# Nanobody designs against a putative quinol monooxygenase from Actinomycetes

Target sequence: MRIVHGGITVDPAHVAEVEAQGAAFQKLCLEETGCVEYQLSWKLGEAENLRLLEVWTTAADHEAHKEQAHTQAWTTFISGAAAAPPKFAQYDDVE

Starting nanobody, numbered sequentially like the target: EVQLVESGGGTVQPGGSLRLSCEVSGTDTSLAFLGWDRQAPGKQRELVATIGPGGYPKYADSVKGRFAISRDKDKNTVYLEMNNLKPEDTAVYYCDVNRFSWALGTSYESWGQGTQVTVSS

This is the structural model for those sequences.
């Protein structure tokens, strides 16, 4: 399995839109082949800190996810709502 | 191939103002994060300000209310307006670009050669 974890801090003025668009994006990701988990969450105590957890059956399924139209649209949207790039960690071959 | 050229540095008295500019070339900045770091003699490099592709800024606590970061509509030029300058703002100021894509999960950061800012009487 491949696991991806991380987060991004968003503009407080965009939190409601980020939540709505993130929920729609998350639902589409969960419909992809090999998606075991795709969860966006707000960090307790940091209301604009959006956390991400992804679990993919294979590395290839995760790579295919990066090519999806909804992933590209989300990338454009979320970058526009932030001042700094996110930090992600990727773990391969998780048993 | 990525080039960042800073300008606008100089020497000013305490309470003075400067405007730094940085022109970024050799890469697409439409989804890039732009920023300014600084390094004073004998100190570690520190983040001063960043601005995202949507124009949302963030500042170090030490410069909030005195500095303003902005970027051009074409997103290739970033500015730092520095007001009410203090001797502790004396440093070399570096422009930086961070190219990140959520889809790729990776980032690439580049910075310029720096421009000197000196605040002294």
């Amino acid at each position: 399995m491949r696991i991806v974890h991380g987060g991004i801090t968003v503009d407080p003025a965009h939190v409601a839109e980020v939540e709505a668009q993130g929920a729609a994006f998350q639902k589409l990701c969960l419909e992809e082949t090999g998606c075991v988990e795709y969860q966006l969450s707000w960090k307790l105590g940091e209301a604009e800190n959006l956390r991400l957890l992804e679990v993919w059956t294979t590395a290839a399924d995760h790579e295919a996810h990066k090519e999806q139209a909804h992933t590209q649209a989300w990338t454009t949207f979320i970058s526009g709502a932030a001042a700094a790039p996110p930090k992600f960690a990727q773990y391969d071959d998780v048993e | 191939e990525v080039q960042l050229v800073e300008s606008g540095g100089g020497t000013v008295q305490p309470g003075g103002s400067l405007r730094l500019s940085c022109e970024v070339s050799g890469t697409d900045t439409s989804l890039a994060f732009l920023g300014w770091d600084r390094q004073a003699p004998g100190k570690q490099r520190e983040l001063v300000a960043t601005i995202g592709p949507g124009g949302y800024p963030k500042y170090a606590d030490s410069v909030k209310g005195r500095f303003a970061i902005s970027r051009d509509k074409d997103k290739n030029t970033v500015y730092l307006e520095m007001n009410n300058l203090k001797p502790e703002d004396t440093a070399v100021y570096y422009c930086d670009v961070n190219r990140f894509s959520w889809a790729l999960g990776t980032s690439y950061e580049s910075w310029g050669q720096g421009t000197q800012v000196t605040v002294s009487s």

All structures and binding outcomes here were predicted from modeled complexes, not measured.

## Design 1: Phe33Met, Gly105Leu

The predicted effect of Phe33Met and Gly105Leu on binding was neutral, so the starting nanobody remained the running best. In CDR1, Met33 kept the phenylalanine's packing along target residues Ala82 to Pro85 but lost Ser79. In CDR3, Leu105 reached the target's Val4 and Phe88, where glycine had only grazed Phe88. Gains and losses may have canceled.

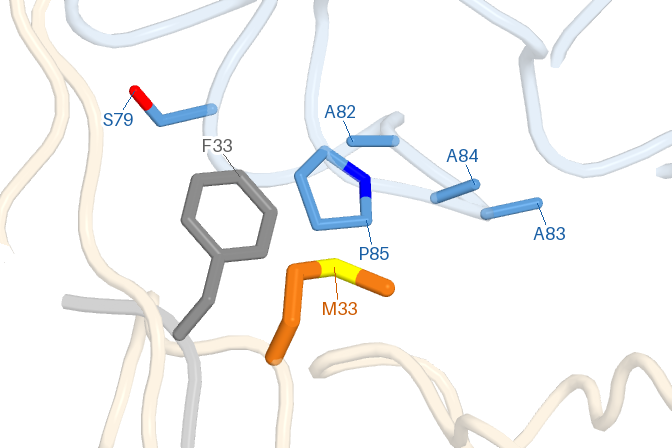
Phe33Met beside target Ser79 and Ala82 to Pro85, with the old side chain gray, the new one orange and target residues blue. Here and below, any dashes link polar atoms that lie close in one sampled model; the text counts only contacts that most of the models share.

## Design 2: Asn98Asp, Ser101Gln

Relative to the running best, Asn98Asp with Ser101Gln was predicted to bind worse, and both were dropped. The contacts did not explain it: CDR3 residue 98 still lay against target Pro85, and residue 101 still only brushed target Thr75. Placing a charge against a nonpolar proline ring may have been costly.

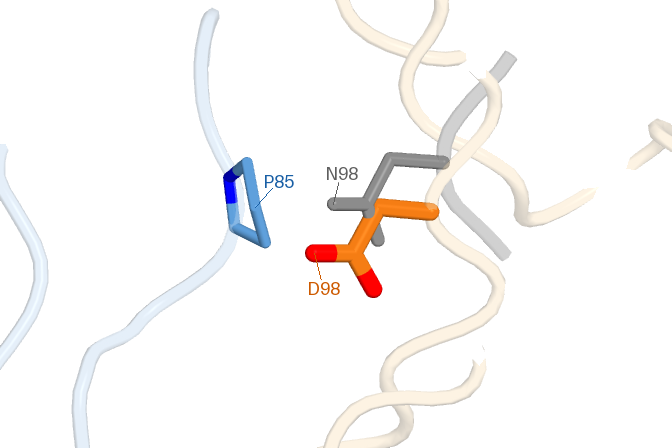
Asn98Asp beside target Pro85.

## Design 3: Thr50Phe, Phe100Leu

Thr50Phe and Phe100Leu were expected to weaken the complex greatly and were discarded. No reliable binding geometry emerged. Thr50 in CDR2 had hydrogen-bonded to the backbone of target Ala83, which a phenylalanine side chain cannot do. Phe100 in CDR3 had covered target Pro85, Pro86 and Phe88, a surface that leucine might fill less well.

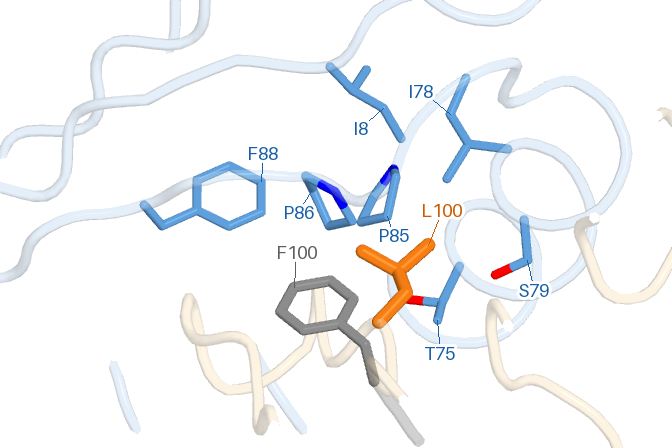
Phe100Leu with target Ile8, Ile78, Pro85, Pro86 and Phe88.

## Design 4: Gly54Ser, Asn98Ile, Ser107Asn

Gly54Ser, Asn98Ile and Ser107Asn were flagged for a predicted affinity gain and entered the running best. Ser54 in CDR2 formed a hydrogen bond to target Asp11, and Asn107 in CDR3 formed one to the backbone of target Pro86, neither available before. Ile98 gave target Pro85 a nonpolar partner. The binder's Phe100 also gained target Ile8 and Ile78, though Thr50 lost its hydrogen bond. No single swap could be credited.

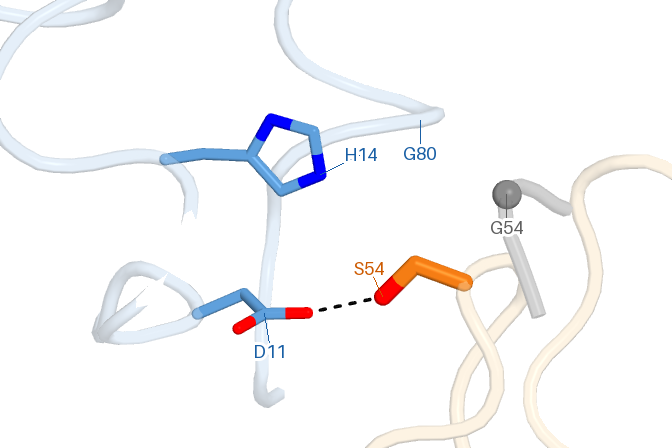
Gly54Ser with target Asp11, His14 and Gly80.

## Design 5: Phe33Met, Gly105Leu

Judged against the running best, the computed effect of Phe33Met and Gly105Leu was an improvement, and both were carried forward. Leu105 again packed against target Val4 and Phe88, while Met33 held Ala83 to Pro85 and gave up Ala82. This pair had been neutral in design 1, so its value apparently depended on the swaps made in design 4.

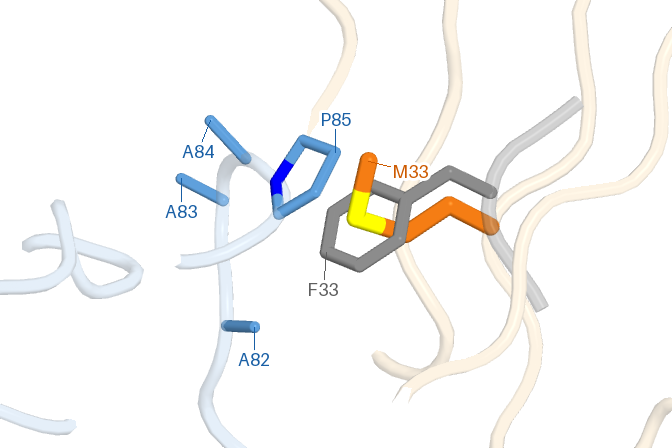
Phe33Met with target Ala82 to Pro85.

## Design 6: Tyr56Phe, Phe100Leu, Leu105Phe, Asn107Phe

The combination of Tyr56Phe, Phe100Leu, Leu105Phe and Asn107Phe was predicted to bind far worse than the running best, which stayed. The binder had no trustworthy placement. The swaps removed Asn107's hydrogen-bonding amide, shrank residue 100 against target Ile8 and Ile78, enlarged residue 105 beside target Val4, and took the hydroxyl from CDR2's Tyr56 near target Asp11. Any of these could have contributed.

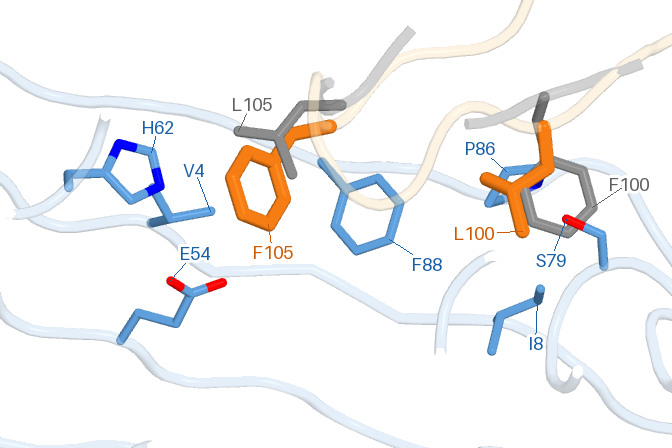
Leu105Phe and Phe100Leu with target Val4, Ile8, Pro86 and Phe88.

## Design 7: Leu31Gln, Ser101Ile, Trp102Pro, Leu104Ile

Leu31Gln, Ser101Ile, Trp102Pro and Leu104Ile were expected to weaken the complex severely, and none was kept. Trp102 in CDR3 had filled a hydrophobic pocket of target Ile8, Leu40, Leu52, Trp74, Thr75, Ile78 and Phe88, with a hydrogen bond to Tyr38. Proline retained only Thr75. Gln31 in CDR1 loosened from target Ser79, and Ile101 and Ile104 made no lasting contact. The emptied pocket seemed the likeliest cause.

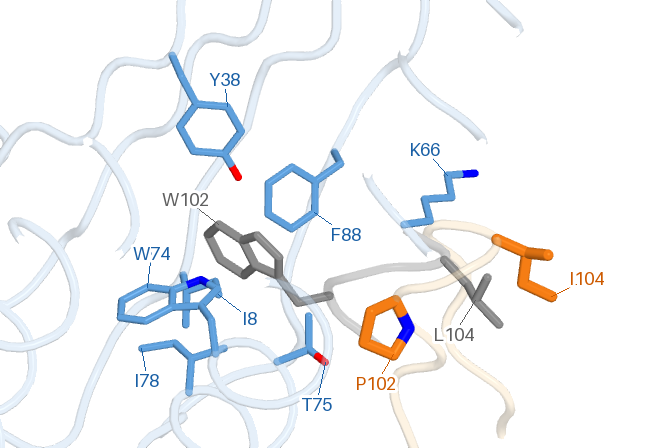
Trp102Pro and Leu104Ile with target Ile8, Tyr38, Lys66, Trp74 and Phe88.

## Design 8: Ser54Arg, Leu105Gly

Ser54Arg and Leu105Gly were flagged for a predicted affinity loss and set aside. Ser54 had only skimmed the target in the running best, whereas Arg54 hydrogen-bonded to target His14 and formed a salt bridge with Glu17. Gly105, however, gave up the packing on target Val4 and Phe88. The new polar contacts, which compete with water, perhaps could not repay that loss.

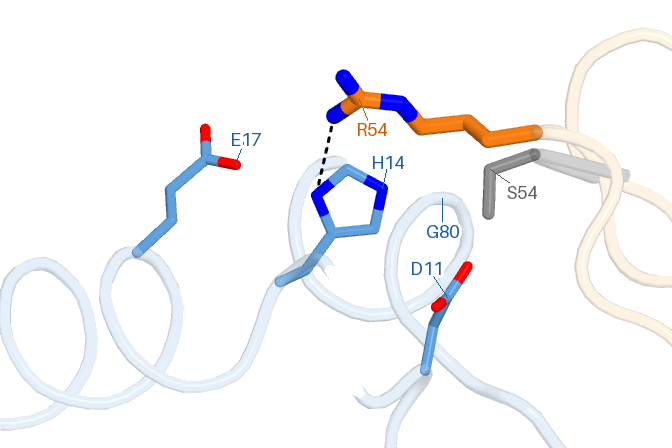
Ser54Arg with target Asp11, His14, Glu17 and Gly80.

## Design 9: Leu31Gly, Met33Ile, Ser54Arg, Leu105Tyr

The modeled effect of Leu31Gly, Met33Ile, Ser54Arg and Leu105Tyr on binding was an improvement, making this the running best. Tyr105 kept target Val4 and Phe88, reached Lys66, and hydrogen-bonded to the target's Glu54 and His62. The binder's Arg54 bonded to target His14. Gly31 and Ile33 touched less than their predecessors, with Ile33 holding target Ala84 and Pro85.

Nearby, the binder's Thr50 regained the backbone of target Ala83, Lys58 hydrogen-bonded to target Thr9, and framework Leu47 met target Pro85. The smaller CDR1 side chains may have let this face settle closer.

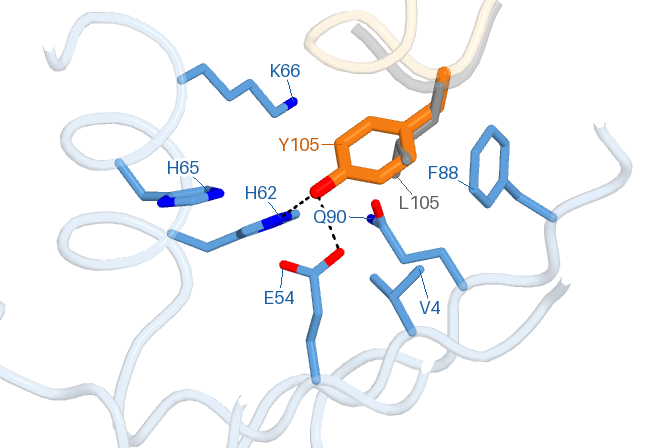
Leu105Tyr with target Val4, Glu54, His62, Lys66 and Phe88.

## Design 10: Ser101Gln, Trp102Phe, Tyr105Ile

Relative to the running best, Ser101Gln, Trp102Phe and Tyr105Ile gave far worse predicted binding and were dropped. Phe102 lay outside the tryptophan's pocket, against target Lys66, Thr71 and Gln72. Ile105 lost the tyrosine's contacts, and the binder's Ala103 and Asn107 lost their hydrogen bonds. Gln101 packed on target Thr75, but CDR3 as a whole appeared to have slipped.

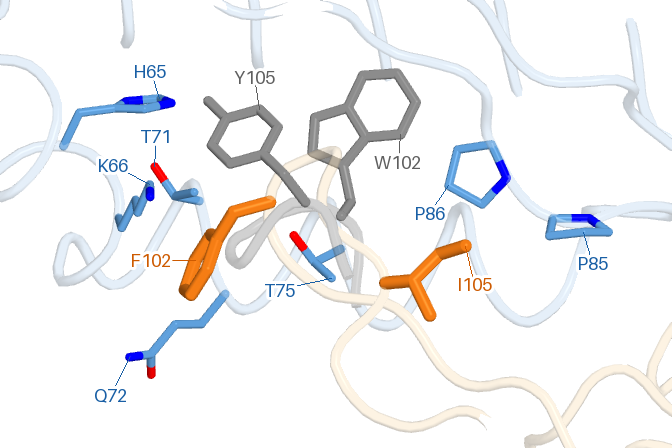
Trp102Phe and Tyr105Ile with target Lys66, Thr71, Gln72, Thr75 and Pro85.

## Design 11: Trp102Arg, Asn107Phe

Trp102Arg and Asn107Phe were expected to weaken the complex sharply, leaving the running best unchanged. No dependable complex was modeled. Arginine would bring a charge to the tryptophan's largely nonpolar pocket, and phenylalanine could not replace Asn107's hydrogen bond to the backbone of target Pro86.

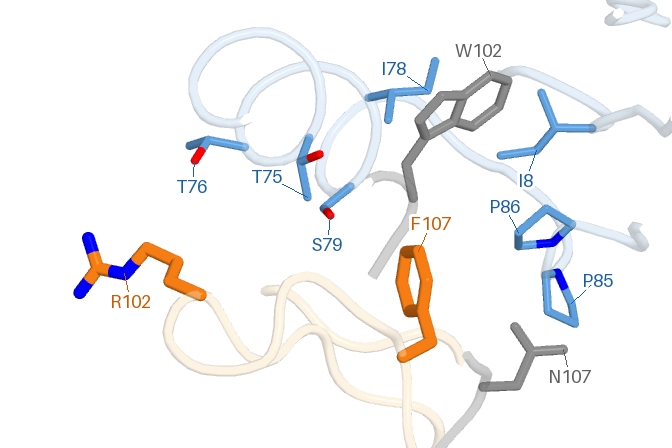
Trp102Arg and Asn107Phe laid onto the running best's pose, with target Ile8, Thr75, Ile78 and Pro86.

## Design 12: Ile98Asn, Asn107Gly

Ile98Asn and Asn107Gly were flagged for a large predicted affinity loss and discarded. Asn98 still touched target Pro85, but with a polar group, and Gly107 lost the bond to target Pro86. The binder's Leu47 and Phe100 also slipped off target Pro85 and Ile78, respectively. This suggested that Ile98, Asn107 or both had mattered in design 4.

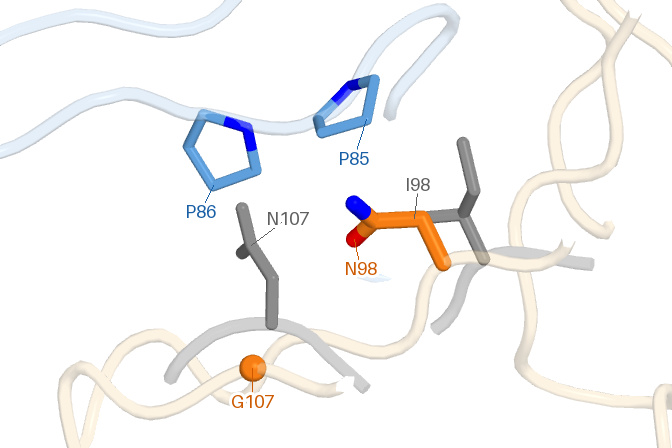
Ile98Asn and Asn107Gly with target Pro85 and Pro86.

## Design 13: Pro53Gly, Tyr56Phe

The predicted effect of Pro53Gly and Tyr56Phe on binding was a reduction, so neither was kept. Phe56 matched the tyrosine's packing on target Asp11, Pro12 and Ala83, and residue 53 hardly touched the target either way. Apart from the binder's Leu47 leaving target Pro85, the contacts explained little. Glycine may have made CDR2 too flexible.

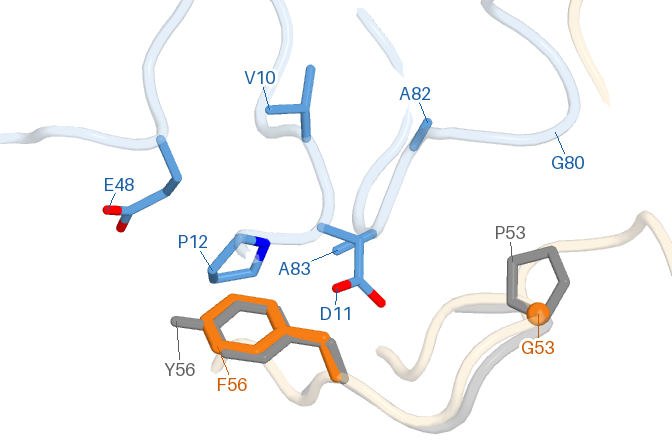
Tyr56Phe and Pro53Gly with target Asp11, Pro12, Gly80, Ala82 and Ala83.

## Design 14: Thr50Asn, Pro53Met

Thr50Asn with Pro53Met was predicted to bind far worse than the running best and was dropped. Asn50, although polar, did not reproduce the bond to target Ala83, and Met53 found no stable contact. The binder's Leu47, Tyr56 and Lys58 lost target Pro85, Ala83 and Thr9, respectively, suggesting that CDR2 had shifted away.

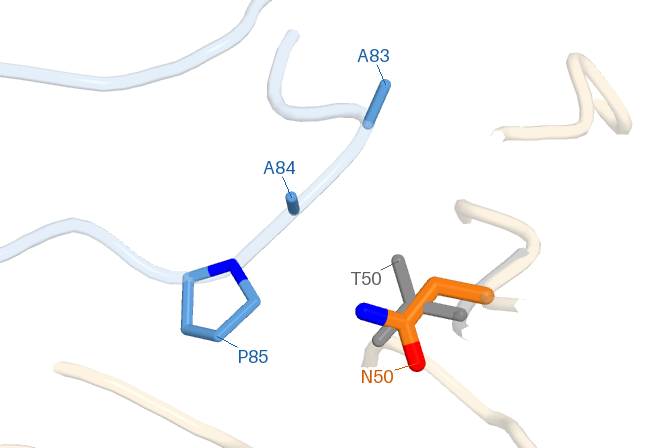
Thr50Asn with target Ala83, Ala84 and Pro85.

## Design 15: Arg54Ser, Tyr105Leu

Arg54Ser and Tyr105Leu were expected to strengthen the complex, and both joined the running best. Ser54 traded target His14 for a hydrogen bond to Asp11. Leu105 kept target Val4 and Phe88 without the tyrosine's hydrogen bonds, so more contacts had not meant better predicted binding. This design differed from design 5 only by Gly31 and Ile33, which pointed to that pair as the useful part of design 9.

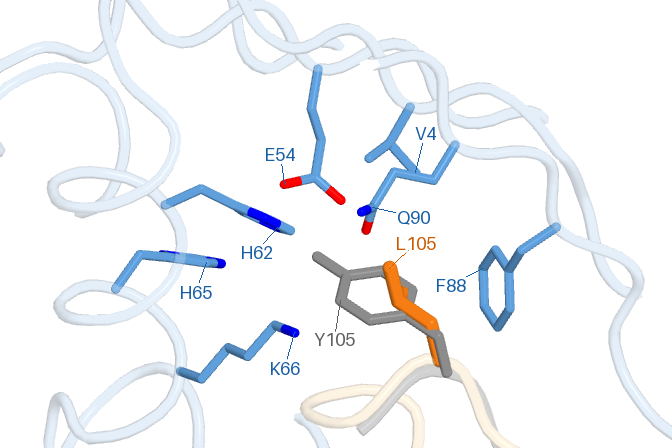
Tyr105Leu with target Val4, Glu54, His62, Lys66 and Phe88.

## Design 16: Ile33Phe, Ser54Met, Leu105Phe

Ile33Phe, Ser54Met and Leu105Phe were flagged for a steep predicted affinity loss and left behind. The binder could not be placed with confidence. Met54 removed the hydroxyl that had bonded to target Asp11, while rings replaced aliphatic side chains against target Pro85 and Phe88. Earlier designs had accommodated Phe33 and Tyr105, so bulk at either site alone was an incomplete explanation.

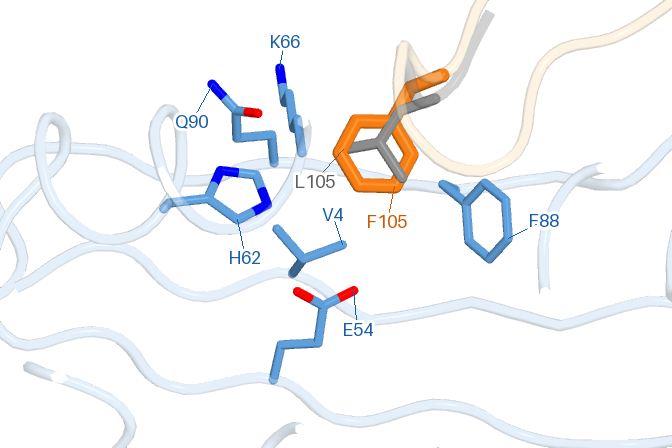
Leu105Phe with target Val4, Glu54, His62 and Phe88.

## Design 17: Pro53Leu, Ser54Asp, Tyr56Phe, Asn107Tyr

The computed effect of Pro53Leu, Ser54Asp, Tyr56Phe and Asn107Tyr on binding was a large reduction, and the running best stood. Asp54 hydrogen-bonded to target His14 but sat near Asp11, where like charges probably repelled. Tyr107 lost the backbone bond to target Pro86. Leu53 gained packing on target Gly80, and Phe56 kept the tyrosine's contacts.

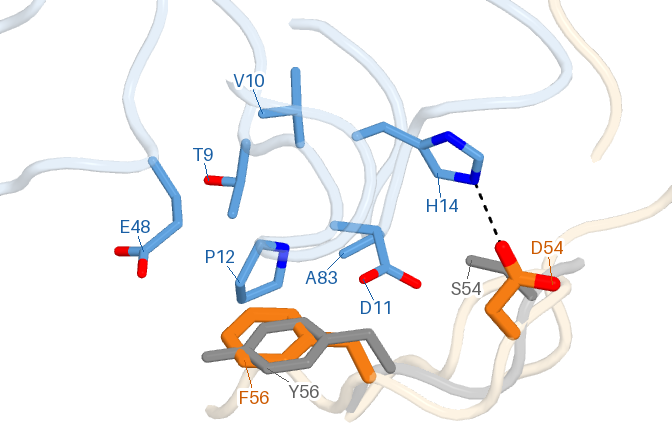
Tyr56Phe and Ser54Asp with target Asp11, Pro12, His14 and Ala83.

## The final design and what the target wants

Design 15 was the best overall, predicted to bind far better than the start through a confidently modeled interface. It carried Leu31Gly, Phe33Ile, Gly54Ser, Asn98Ile, Gly105Leu and Ser107Asn.

Final sequence: EVQLVESGGGTVQPGGSLRLSCEVSGTDTSGAILGWDRQAPGKQRELVATIGPSGYPKYADSVKGRFAISRDKDKNTVYLEMNNLKPEDTAVYYCDVIRFSWALLTNYESWGQGTQVTVSS

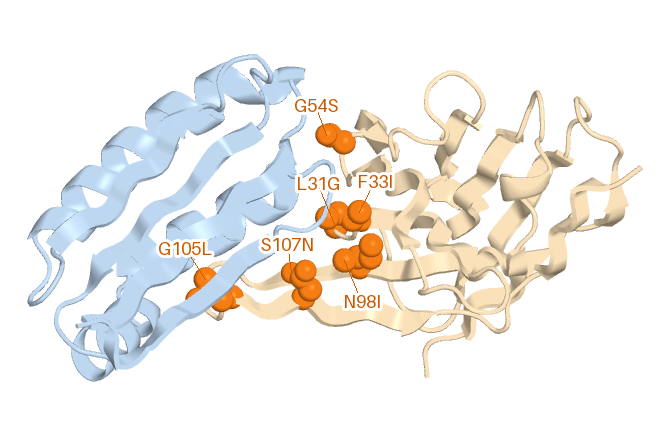
The final complex, with the target pale blue, the binder pale orange and side chains that differ from the start as orange spheres.

The predictions favored a hydrophobic CDR3 core: Trp102 in the target's Ile8, Leu40 and Trp74 pocket, bonded to Tyr38, with Phe100 alongside and Leu105 against target Val4 and Phe88. Around target Pro85 they favored aliphatic side chains at binder positions 33, 47 and 98, with Gly31 accompanying Ile33.

At the edges, they favored neutral hydrogen-bonding side chains: Thr50 and Asn107 for the backbone of target Ala83 and Pro86, and Ser54 for target Asp11. The binder's Tyr56 against target Pro12, Lys58 at target Thr9 and Ala103 backbone at target Thr75 completed the interface.

They disfavored designs that replaced the binder's Trp102, Phe100, Thr50, Pro53, Tyr56 or Asn107, or put acids near target Asp11 or Pro85. Because the swaps always came in groups, these preferences remained inferences for any single position.